# Sequence changes in an antibody Fv against a bacterial NlpC/P60 domain-containing protein

The target is an NlpC/P60 domain-containing protein from Bacteria; the sequence shown may be one domain of it.

Target sequence: MWGGNSAKGCDCSGFVQTVYKANGIQLPRDARQQALKGKQIIPADDFSNVEPGDLLFFGTGNRITHVGLSLGGYRFIHQDSEVRLSSFDEHDPDFSAYRKRTFKRIQRILK

Starting design, an antibody Fv: VH: EVQLVESGGGLMRPGGSLKLSCAASGFTSSNYNDSWVRQTPEKRLEWVAYINVFDVFIYYADTEKGRFTISRDNAKNTLYLQLSSLKIEDTAMYYCVRQYMREGRGIYWGQGTSVTVSS VL: DIKMTQSPSSMYASLGERVTFTCKASQDVKKFLSWFQQRPGKSPKTLIYRASNLADGVPSRFSGSGSGQDYSLTISSLEYEDMGVYFCLQRYSPLYTFGGGTKLELK

Every structure and every outcome below is computed, from predicted complexes judged at the binding interface, and none is measured. Residues are numbered sequentially along each chain shown.

## 1. VH Q99R with VL S93W

The first mutant carries Q99R in CDR-H3 and S93W in CDR-L3, and it comes out ahead of the starting design in the prediction. In the starting design, VH Q99 only grazes target D45, and VL S93 has no lasting contact with the target. After replacement, R99 lies against D45 and forms a salt bridge with D46, while W93 rests on I42. A likely reason is that a positive charge suits this acidic pair, and a large aromatic ring covers a nonpolar residue that serine leaves open. The two replacements arrive together, so their shares cannot be separated. Both are kept, and this mutant becomes the template.

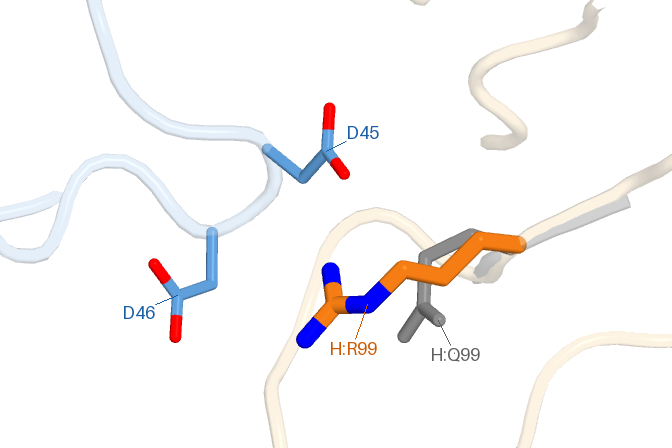
VH Q99R, with target residues D45 and D46; the old side chain is gray, the new one orange and the target blue. The close-ups each come from a single predicted structure, whose polar contacts are dashed; the discussion ignores those that don't recur across predictions.

## 2. VH N31Y/E103N

This mutant combines N31Y in CDR-H1 with E103N in CDR-H3. By the model it is far less likely to bind than the template, which stays unchanged. In the template, VH N31 hydrogen-bonds to target E90 and K100 and lies against E90. VH E103 sits close to D46, an acid beside an acid. The mutant has no reliably predicted placement, so its new contacts cannot be read. Removing the charge of E103 should ease repulsion, so the bulkier side chain at position 31 is the more plausible source of trouble, though the pair does not prove it.

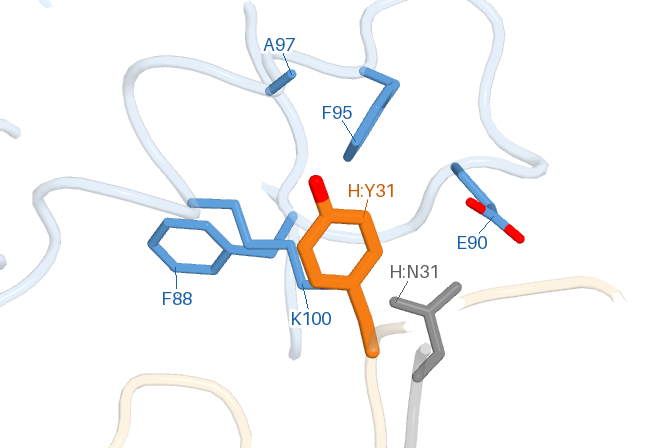
VH N31Y, laid onto the earlier design's pose, with target residues F88, E90, F95, A97 and K100.

## 3. VH F57L with VL P94G/Y96G

Here F57L in CDR-H2 is joined by P94G and Y96G in CDR-L3. The combination is predicted to weaken binding by a wide margin, and the template stands. VH F57 presses against target I42, P43 and F103; VL P94 also lies on I42, and VL Y96 hydrogen-bonds to D45. The model does not settle on a pose for the mutant. Glycine has no side chain to replace what proline and tyrosine offer, and leucine lacks the aromatic ring of phenylalanine, so a loss of contact on both chains is a reasonable inference. Which loss matters most is unknown.

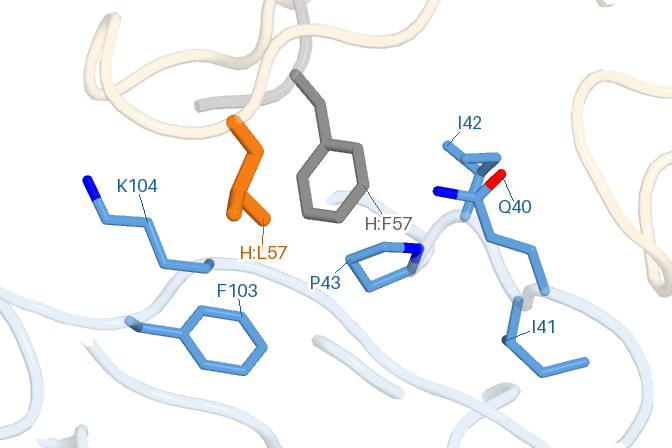
VH F57L, with target residues Q40, I41, I42, P43, F103 and K104.

## 4. VH M101K with VL R50Q/R91Y

M101K changes CDR-H3, while R50Q and R91Y change CDR-L2 and CDR-L3. The mutant falls far behind the template in the prediction and is dropped. The template's M101 makes a hydrogen bond to target Y74 through its backbone, and its side chain lies among Y74, F88 and D89. On the light chain, R50 forms a salt bridge with D46 and R91 one with D45. No trustworthy pose exists for the mutant, but two positive charges facing acids are gone, which probably costs attraction. Lysine at 101 may add to the harm by placing a charge near aromatic residues.

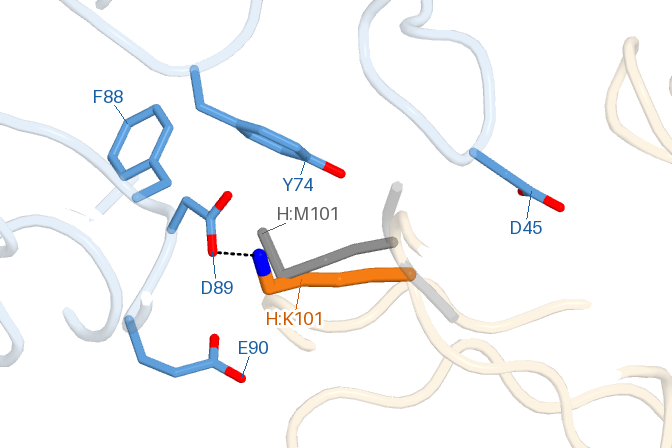
VH M101K, with target residues D45, Y74, F88, D89 and E90.

## 5. VH Y100S/R102V

Both replacements, Y100S and R102V, fall in CDR-H3. Binding is predicted to be much weaker than for the template, which is retained. VH Y100 hydrogen-bonds to target H91. VH R102 rests against Y74 and D89 and forms salt bridges with D89 and D92. The mutant's interface is not predicted with confidence. Valine cannot carry the charge that pairs with the two aspartates, and serine is much smaller than tyrosine, so either change could contribute.

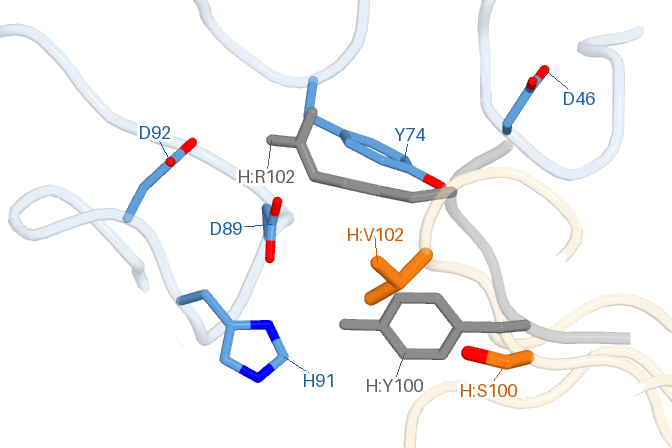
VH R102V and Y100S, with target residues D46, Y74, D89, H91 and D92.

## 6. VH F54L/R102Y/E103Y

F54L in CDR-H2 is combined with R102Y and E103Y in CDR-H3. By the model, this mutant is far less likely to bind, and nothing is carried forward. VH F54 occupies a largely aromatic site formed by target F47, Y74, F88, K100 and F103. R102 pairs with D89 and D92, and E103 lies near D46 with the same charge. The new arrangement is left unresolved. Losing the ring at 54 and the positive charge at 102 together is the likeliest explanation, since tyrosine at 103 at least removes a like charge.

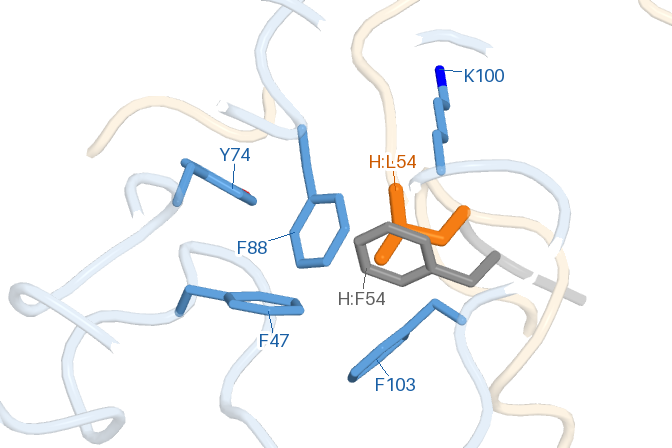
VH F54L, with target residues F47, Y74, F88, K100 and F103.

## 7. VH T28I/S30D

T28I and S30D both lie in CDR-H1. The mutant comes out behind the template in the prediction, plainly but not drastically, and the template is kept. This time the pose is clear. Position 28 has no lasting contact with the target before or after, and position 30 merely grazes K100 in both versions. The differences lie elsewhere: R99 gains a salt bridge with D45, while F54 and R102 lose their contact with Y74, and M101 loses its contact with F88. Those losses fit the weaker result, but the contacts do not show how the two replacements cause them.

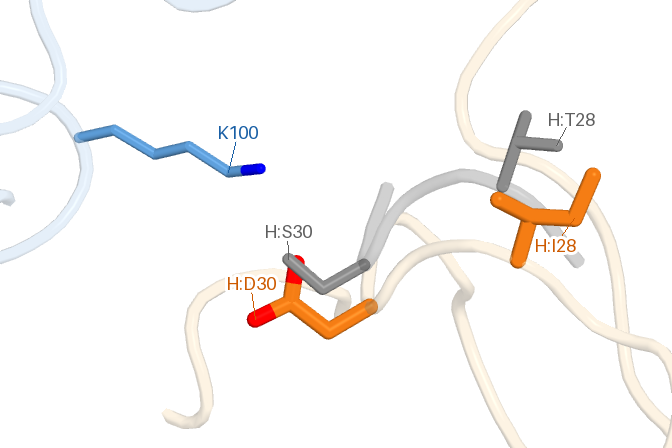
VH S30D and T28I, with target residue K100.

## 8. VH S30G/N31D/N33Q with VL R91Y

Three CDR-H1 replacements, S30G, N31D and N33Q, come with R91Y in CDR-L3. The model puts this mutant far below the template, which does not change. In the template, VH S30 is at the edge of contact with target K100, N31 hydrogen-bonds to E90 and K100, and the side chain of N33 hydrogen-bonds to the backbone of D45. VL R91 holds a salt bridge with D45. No dependable pose emerges for the mutant. A new acid near E90 and a lost positive charge near D45 both look unfavorable, but four simultaneous changes leave the cause open.

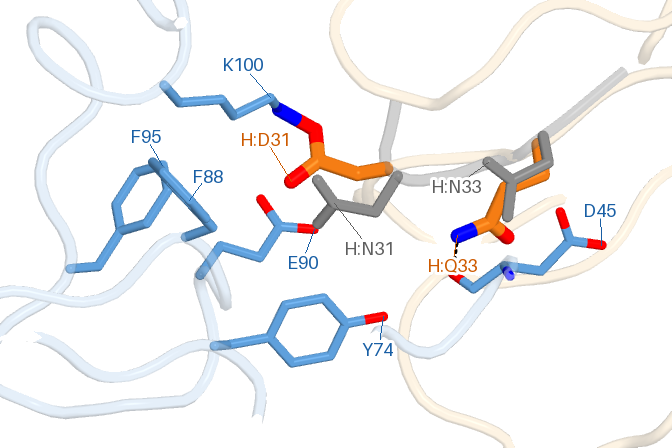
VH N31D and N33Q, with target residues D45, Y74, F88, E90, F95 and K100.

## 9. VH F57V/Y100S/R102K

F57V in CDR-H2 joins Y100S and R102K in CDR-H3. Together they are predicted to weaken binding severely, so the template remains. VH F57 covers target I42, P43 and F103, Y100 hydrogen-bonds to H91, and R102 forms salt bridges with D89 and D92. Contacts in the mutant cannot be read with confidence. Lysine keeps the positive charge at 102, so the smaller side chains at 57 and 100 are the likelier weak points, although the mutant does not isolate them.

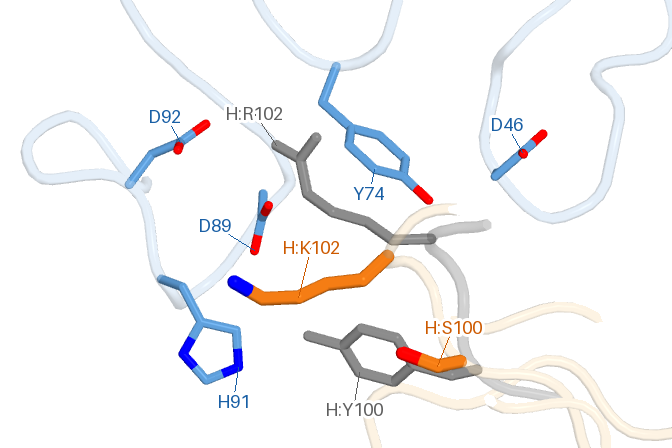
VH R102K and Y100S, with target residues D46, Y74, D89, H91 and D92.

## 10. VH N52D/R102K/I107E with VL R91H

This mutant carries N52D in CDR-H2, R102K and I107E in CDR-H3, and R91H in CDR-L3. By the model it is more likely to bind than the template, and all four replacements are carried forward. VH K102 keeps the salt bridge with target D89 and the contact with Y74, but gives up D92. VL H91 replaces a salt bridge to D45 with a hydrogen bond, while VH R99 now forms a salt bridge with D45. D52 loses a marginal contact with P43, and position 107 has no lasting contact in either version. N33 and E103 also lose their packing against D45 and D46. The contacts on balance do not explain the gain; they show only that lysine at 102 and histidine at 91 can preserve key polar links.

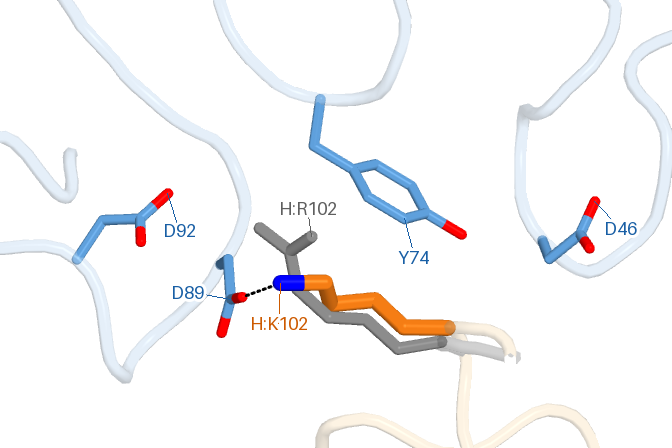
VH R102K, with target residues D46, Y74, D89 and D92.

## 11. VH F54M/R99Q/Y100V with VL Y96I

F54M in CDR-H2, R99Q and Y100V in CDR-H3, and Y96I in CDR-L3 are made on the new template. The mutant trails far behind it in the prediction and is set aside. In the template, VH F54 fills the site around target F47, Y74, F88, K100 and F103; R99 forms a salt bridge with D45, and Y100 hydrogen-bonds to H91. VL Y96 has only marginal contact with D45. The mutant's pose is uncertain. The set removes an aromatic ring, a positive charge and polar hydroxyl groups at once, a combined loss that plausibly accounts for the result.

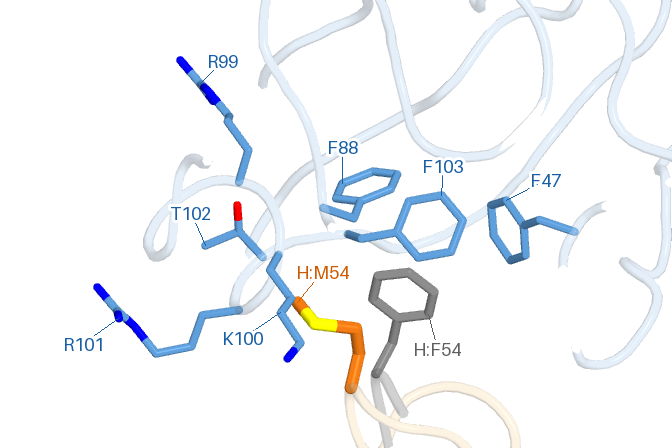
VH F54M, laid onto the earlier design's pose, with target residues F47, F88, R99, K100, R101, T102 and F103.

## 12. VH S29T/F54G with VL R50M

The replacements are S29T in CDR-H1, F54G in CDR-H2 and R50M in CDR-L2. Binding is predicted to weaken greatly, and the template is unchanged. VH S29 makes only slight contact with target E90 and H91. F54 meets F47, Y74, F88, K100 and F103, and VL R50 forms a salt bridge with D46. No firm placement is available for the mutant. Glycine leaves the aromatic site without a side chain, and methionine cannot pair with an acid, so these two changes are more suspect than the mild one at 29.

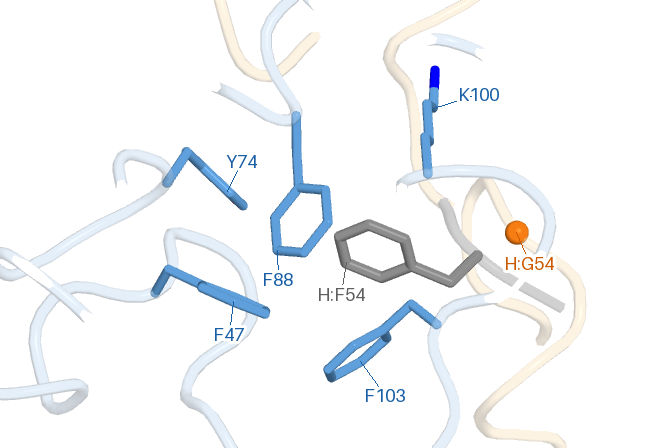
VH F54G, laid onto the earlier design's pose, with target residues F47, Y74, F88, K100 and F103.

## 13. VH Y50R/F54Y with VL F32M/R50V

Y50R and F54Y alter CDR-H2, F32M alters CDR-L1, and R50V alters CDR-L2. This mutant, too, is far less likely to bind than the template, by the model, and is not kept. VH Y50 grazes target D45, while F54 sits in its aromatic site. VL F32 lies against A44, and VL R50 forms a salt bridge with D46. The predicted complex is too uncertain to show new contacts. Tyrosine retains the ring at 54 but adds a polar group, whereas valine at VL 50 removes a charge outright; the latter is the clearer chemical loss, though not a proven cause.

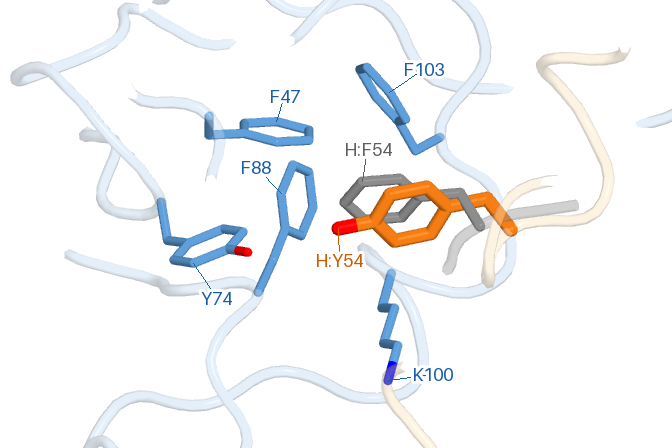
VH F54Y, with target residues F47, Y74, F88, K100 and F103.

## 14. VH R99T/Y100G/K102R with VL H91Q

Three CDR-H3 replacements, R99T, Y100G and K102R, are paired with H91Q in CDR-L3. The prediction places the mutant well behind the template, which is retained. VH R99 forms a salt bridge with target D45, Y100 hydrogen-bonds to H91, and K102 forms a salt bridge with D89 while resting on Y74. VL H91 hydrogen-bonds to D45. The mutant has no settled pose. K102R restores the starting residue and keeps the charge, so the inference points more toward the lost charge at 99 and the missing side chain at 100.

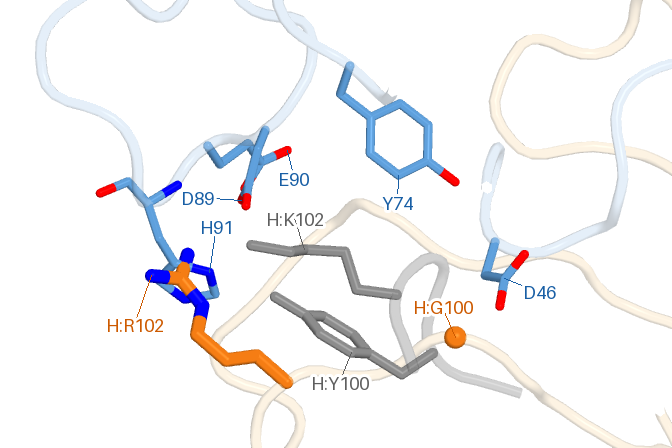
VH K102R and Y100G, laid onto the earlier design's pose, with target residues D46, Y74, D89, E90 and H91.

## 15. VH V53K/M101K with VL H91N/W93F

V53K in CDR-H2 and M101K in CDR-H3 are combined with H91N and W93F in CDR-L3. A large predicted loss of binding follows, and the template holds. VH V53 has a glancing contact with target K100. M101 lies among Y74, F88 and D89 and hydrogen-bonds to Y74 through its backbone. VL H91 hydrogen-bonds to D45, but W93 no longer has a lasting contact in this template. The mutant's own contacts remain unknown. Lysine at 53 would bring a like charge toward K100, and lysine at 101 would put a charge beside aromatic rings; either could hurt.

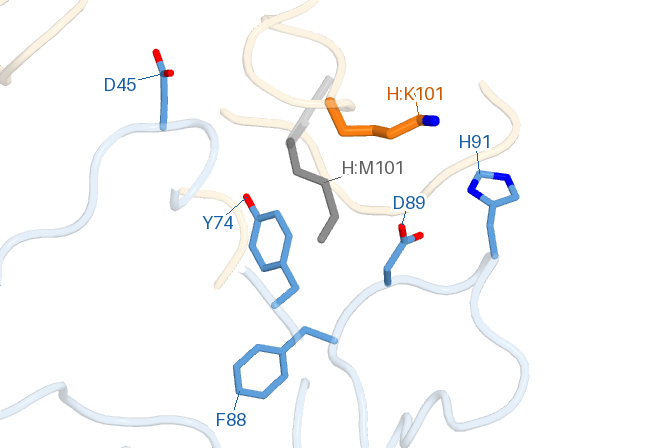
VH M101K, laid onto the earlier design's pose, with target residues D45, Y74, F88, D89 and H91.

## 16. VH N33R/R99K with VL F32Y

N33R in CDR-H1, R99K in CDR-H3 and F32Y in CDR-L1 make up this mutant. It comes out far behind in the prediction, leaving the template in place. The side chain of VH N33 hydrogen-bonds to the backbone of target D45, R99 forms a salt bridge with the same residue, and VL F32 lies against A44. The model offers no reliable view of the altered interface. R99K conserves charge and F32Y conserves the ring, so the much larger side chain at 33 is the most conspicuous change, but its effect is not isolated.

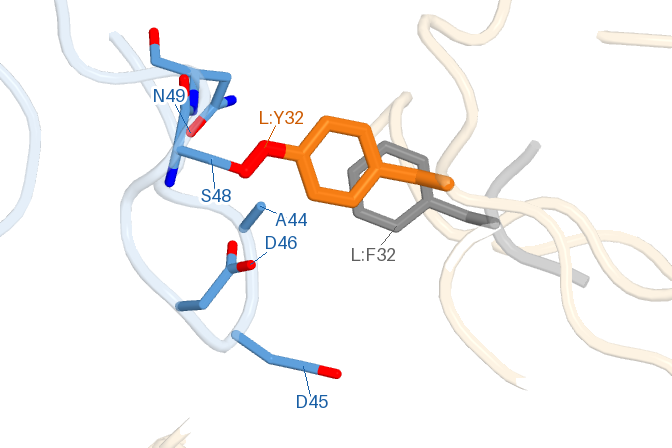
VL F32Y, with target residues A44, D45, D46, S48 and N49.

## 17. VH Y59T with VL F32H/P94Y

Y59T in CDR-H2 is made with F32H in CDR-L1 and P94Y in CDR-L3. The mutant is predicted to strengthen binding relative to the template, and all three replacements are kept. VH Y59 has only a slight contact with target I42, and T59 has none that lasts. VL F32 gives up its contact with A44, but H32 hydrogen-bonds to D46 and S48. VL P94 grazes I42, whereas Y94 lies firmly against it. Polar histidine suits the polar pair, and the larger aromatic side chain covers I42 better, which plausibly outweighs the small loss at 59.

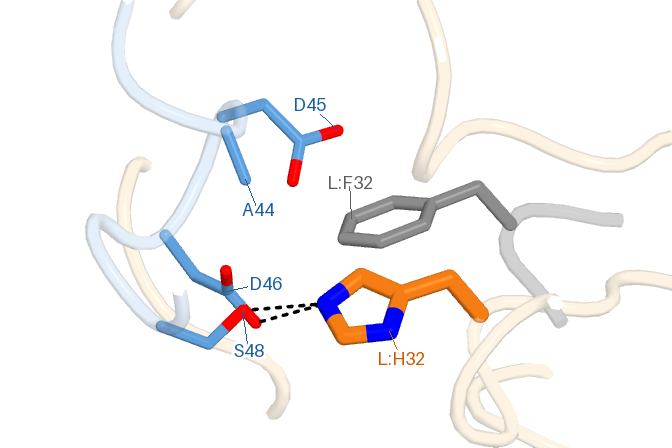
VL F32H, with target residues A44, D45, D46 and S48.

## Overall best design

The mutant from section 17 is the best overall, and the model rates it far more likely to bind than the starting design.

Final design: VH: EVQLVESGGGLMRPGGSLKLSCAASGFTSSNYNDSWVRQTPEKRLEWVAYIDVFDVFITYADTEKGRFTISRDNAKNTLYLQLSSLKIEDTAMYYCVRRYMKEGRGEYWGQGTSVTVSS VL: DIKMTQSPSSMYASLGERVTFTCKASQDVKKHLSWFQQRPGKSPKTLIYRASNLADGVPSRFSGSGSGQDYSLTISSLEYEDMGVYFCLQHYWYLYTFGGGTKLELK

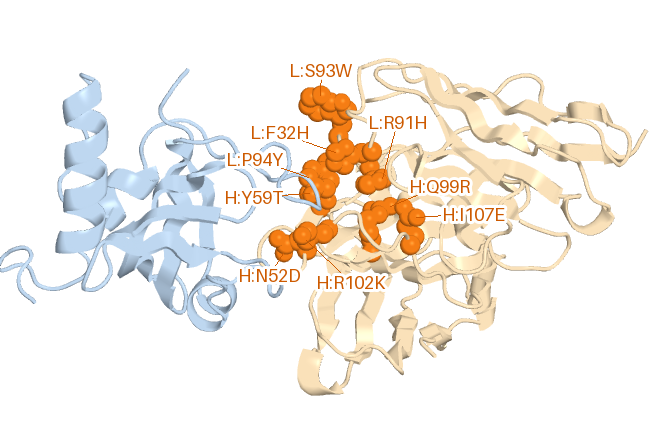
The whole final complex, with the target pale blue, the binder pale orange and the side chains that differ from the start shown as orange spheres.

## What this target wants from a binder

The predictions favor phenylalanine at VH 54, facing target F47, Y74, F88, K100 and F103. Leucine, methionine, glycine and tyrosine all appear there only in losing mutants, always with other changes. Phenylalanine is also favored at VH 57, against I42, P43 and F103; leucine and valine fare badly in company.

Around D45 and D46, the predictions favor basic or hydrogen-bonding side chains. Arginine at VL 50 is best left alone, as every neutral replacement tried there loses. Arginine at VH 99 arrives in a winning pair, and lysine, despite its charge, appears only in a losing trio. At VL 91 both arginine and histidine work. Histidine at VL 32 reaches D46 and S48 in the best design.

D89 calls for a positive charge at VH 102, where arginine and lysine both serve. Tyrosine at VH 100, linked to H91 and in the final design also to E90, and methionine at VH 101, near Y74 and F88, look worth keeping. So do the asparagines at VH 31 and 33, whose replacements all lose. I42 favors a broad aromatic such as tyrosine at VL 94.

The changes to avoid are shrinking the aromatic side chains, stripping charge that faces the acids, and placing lysine at VH 101. Since most losing mutants combine several replacements, these are leanings for each position, not isolated effects.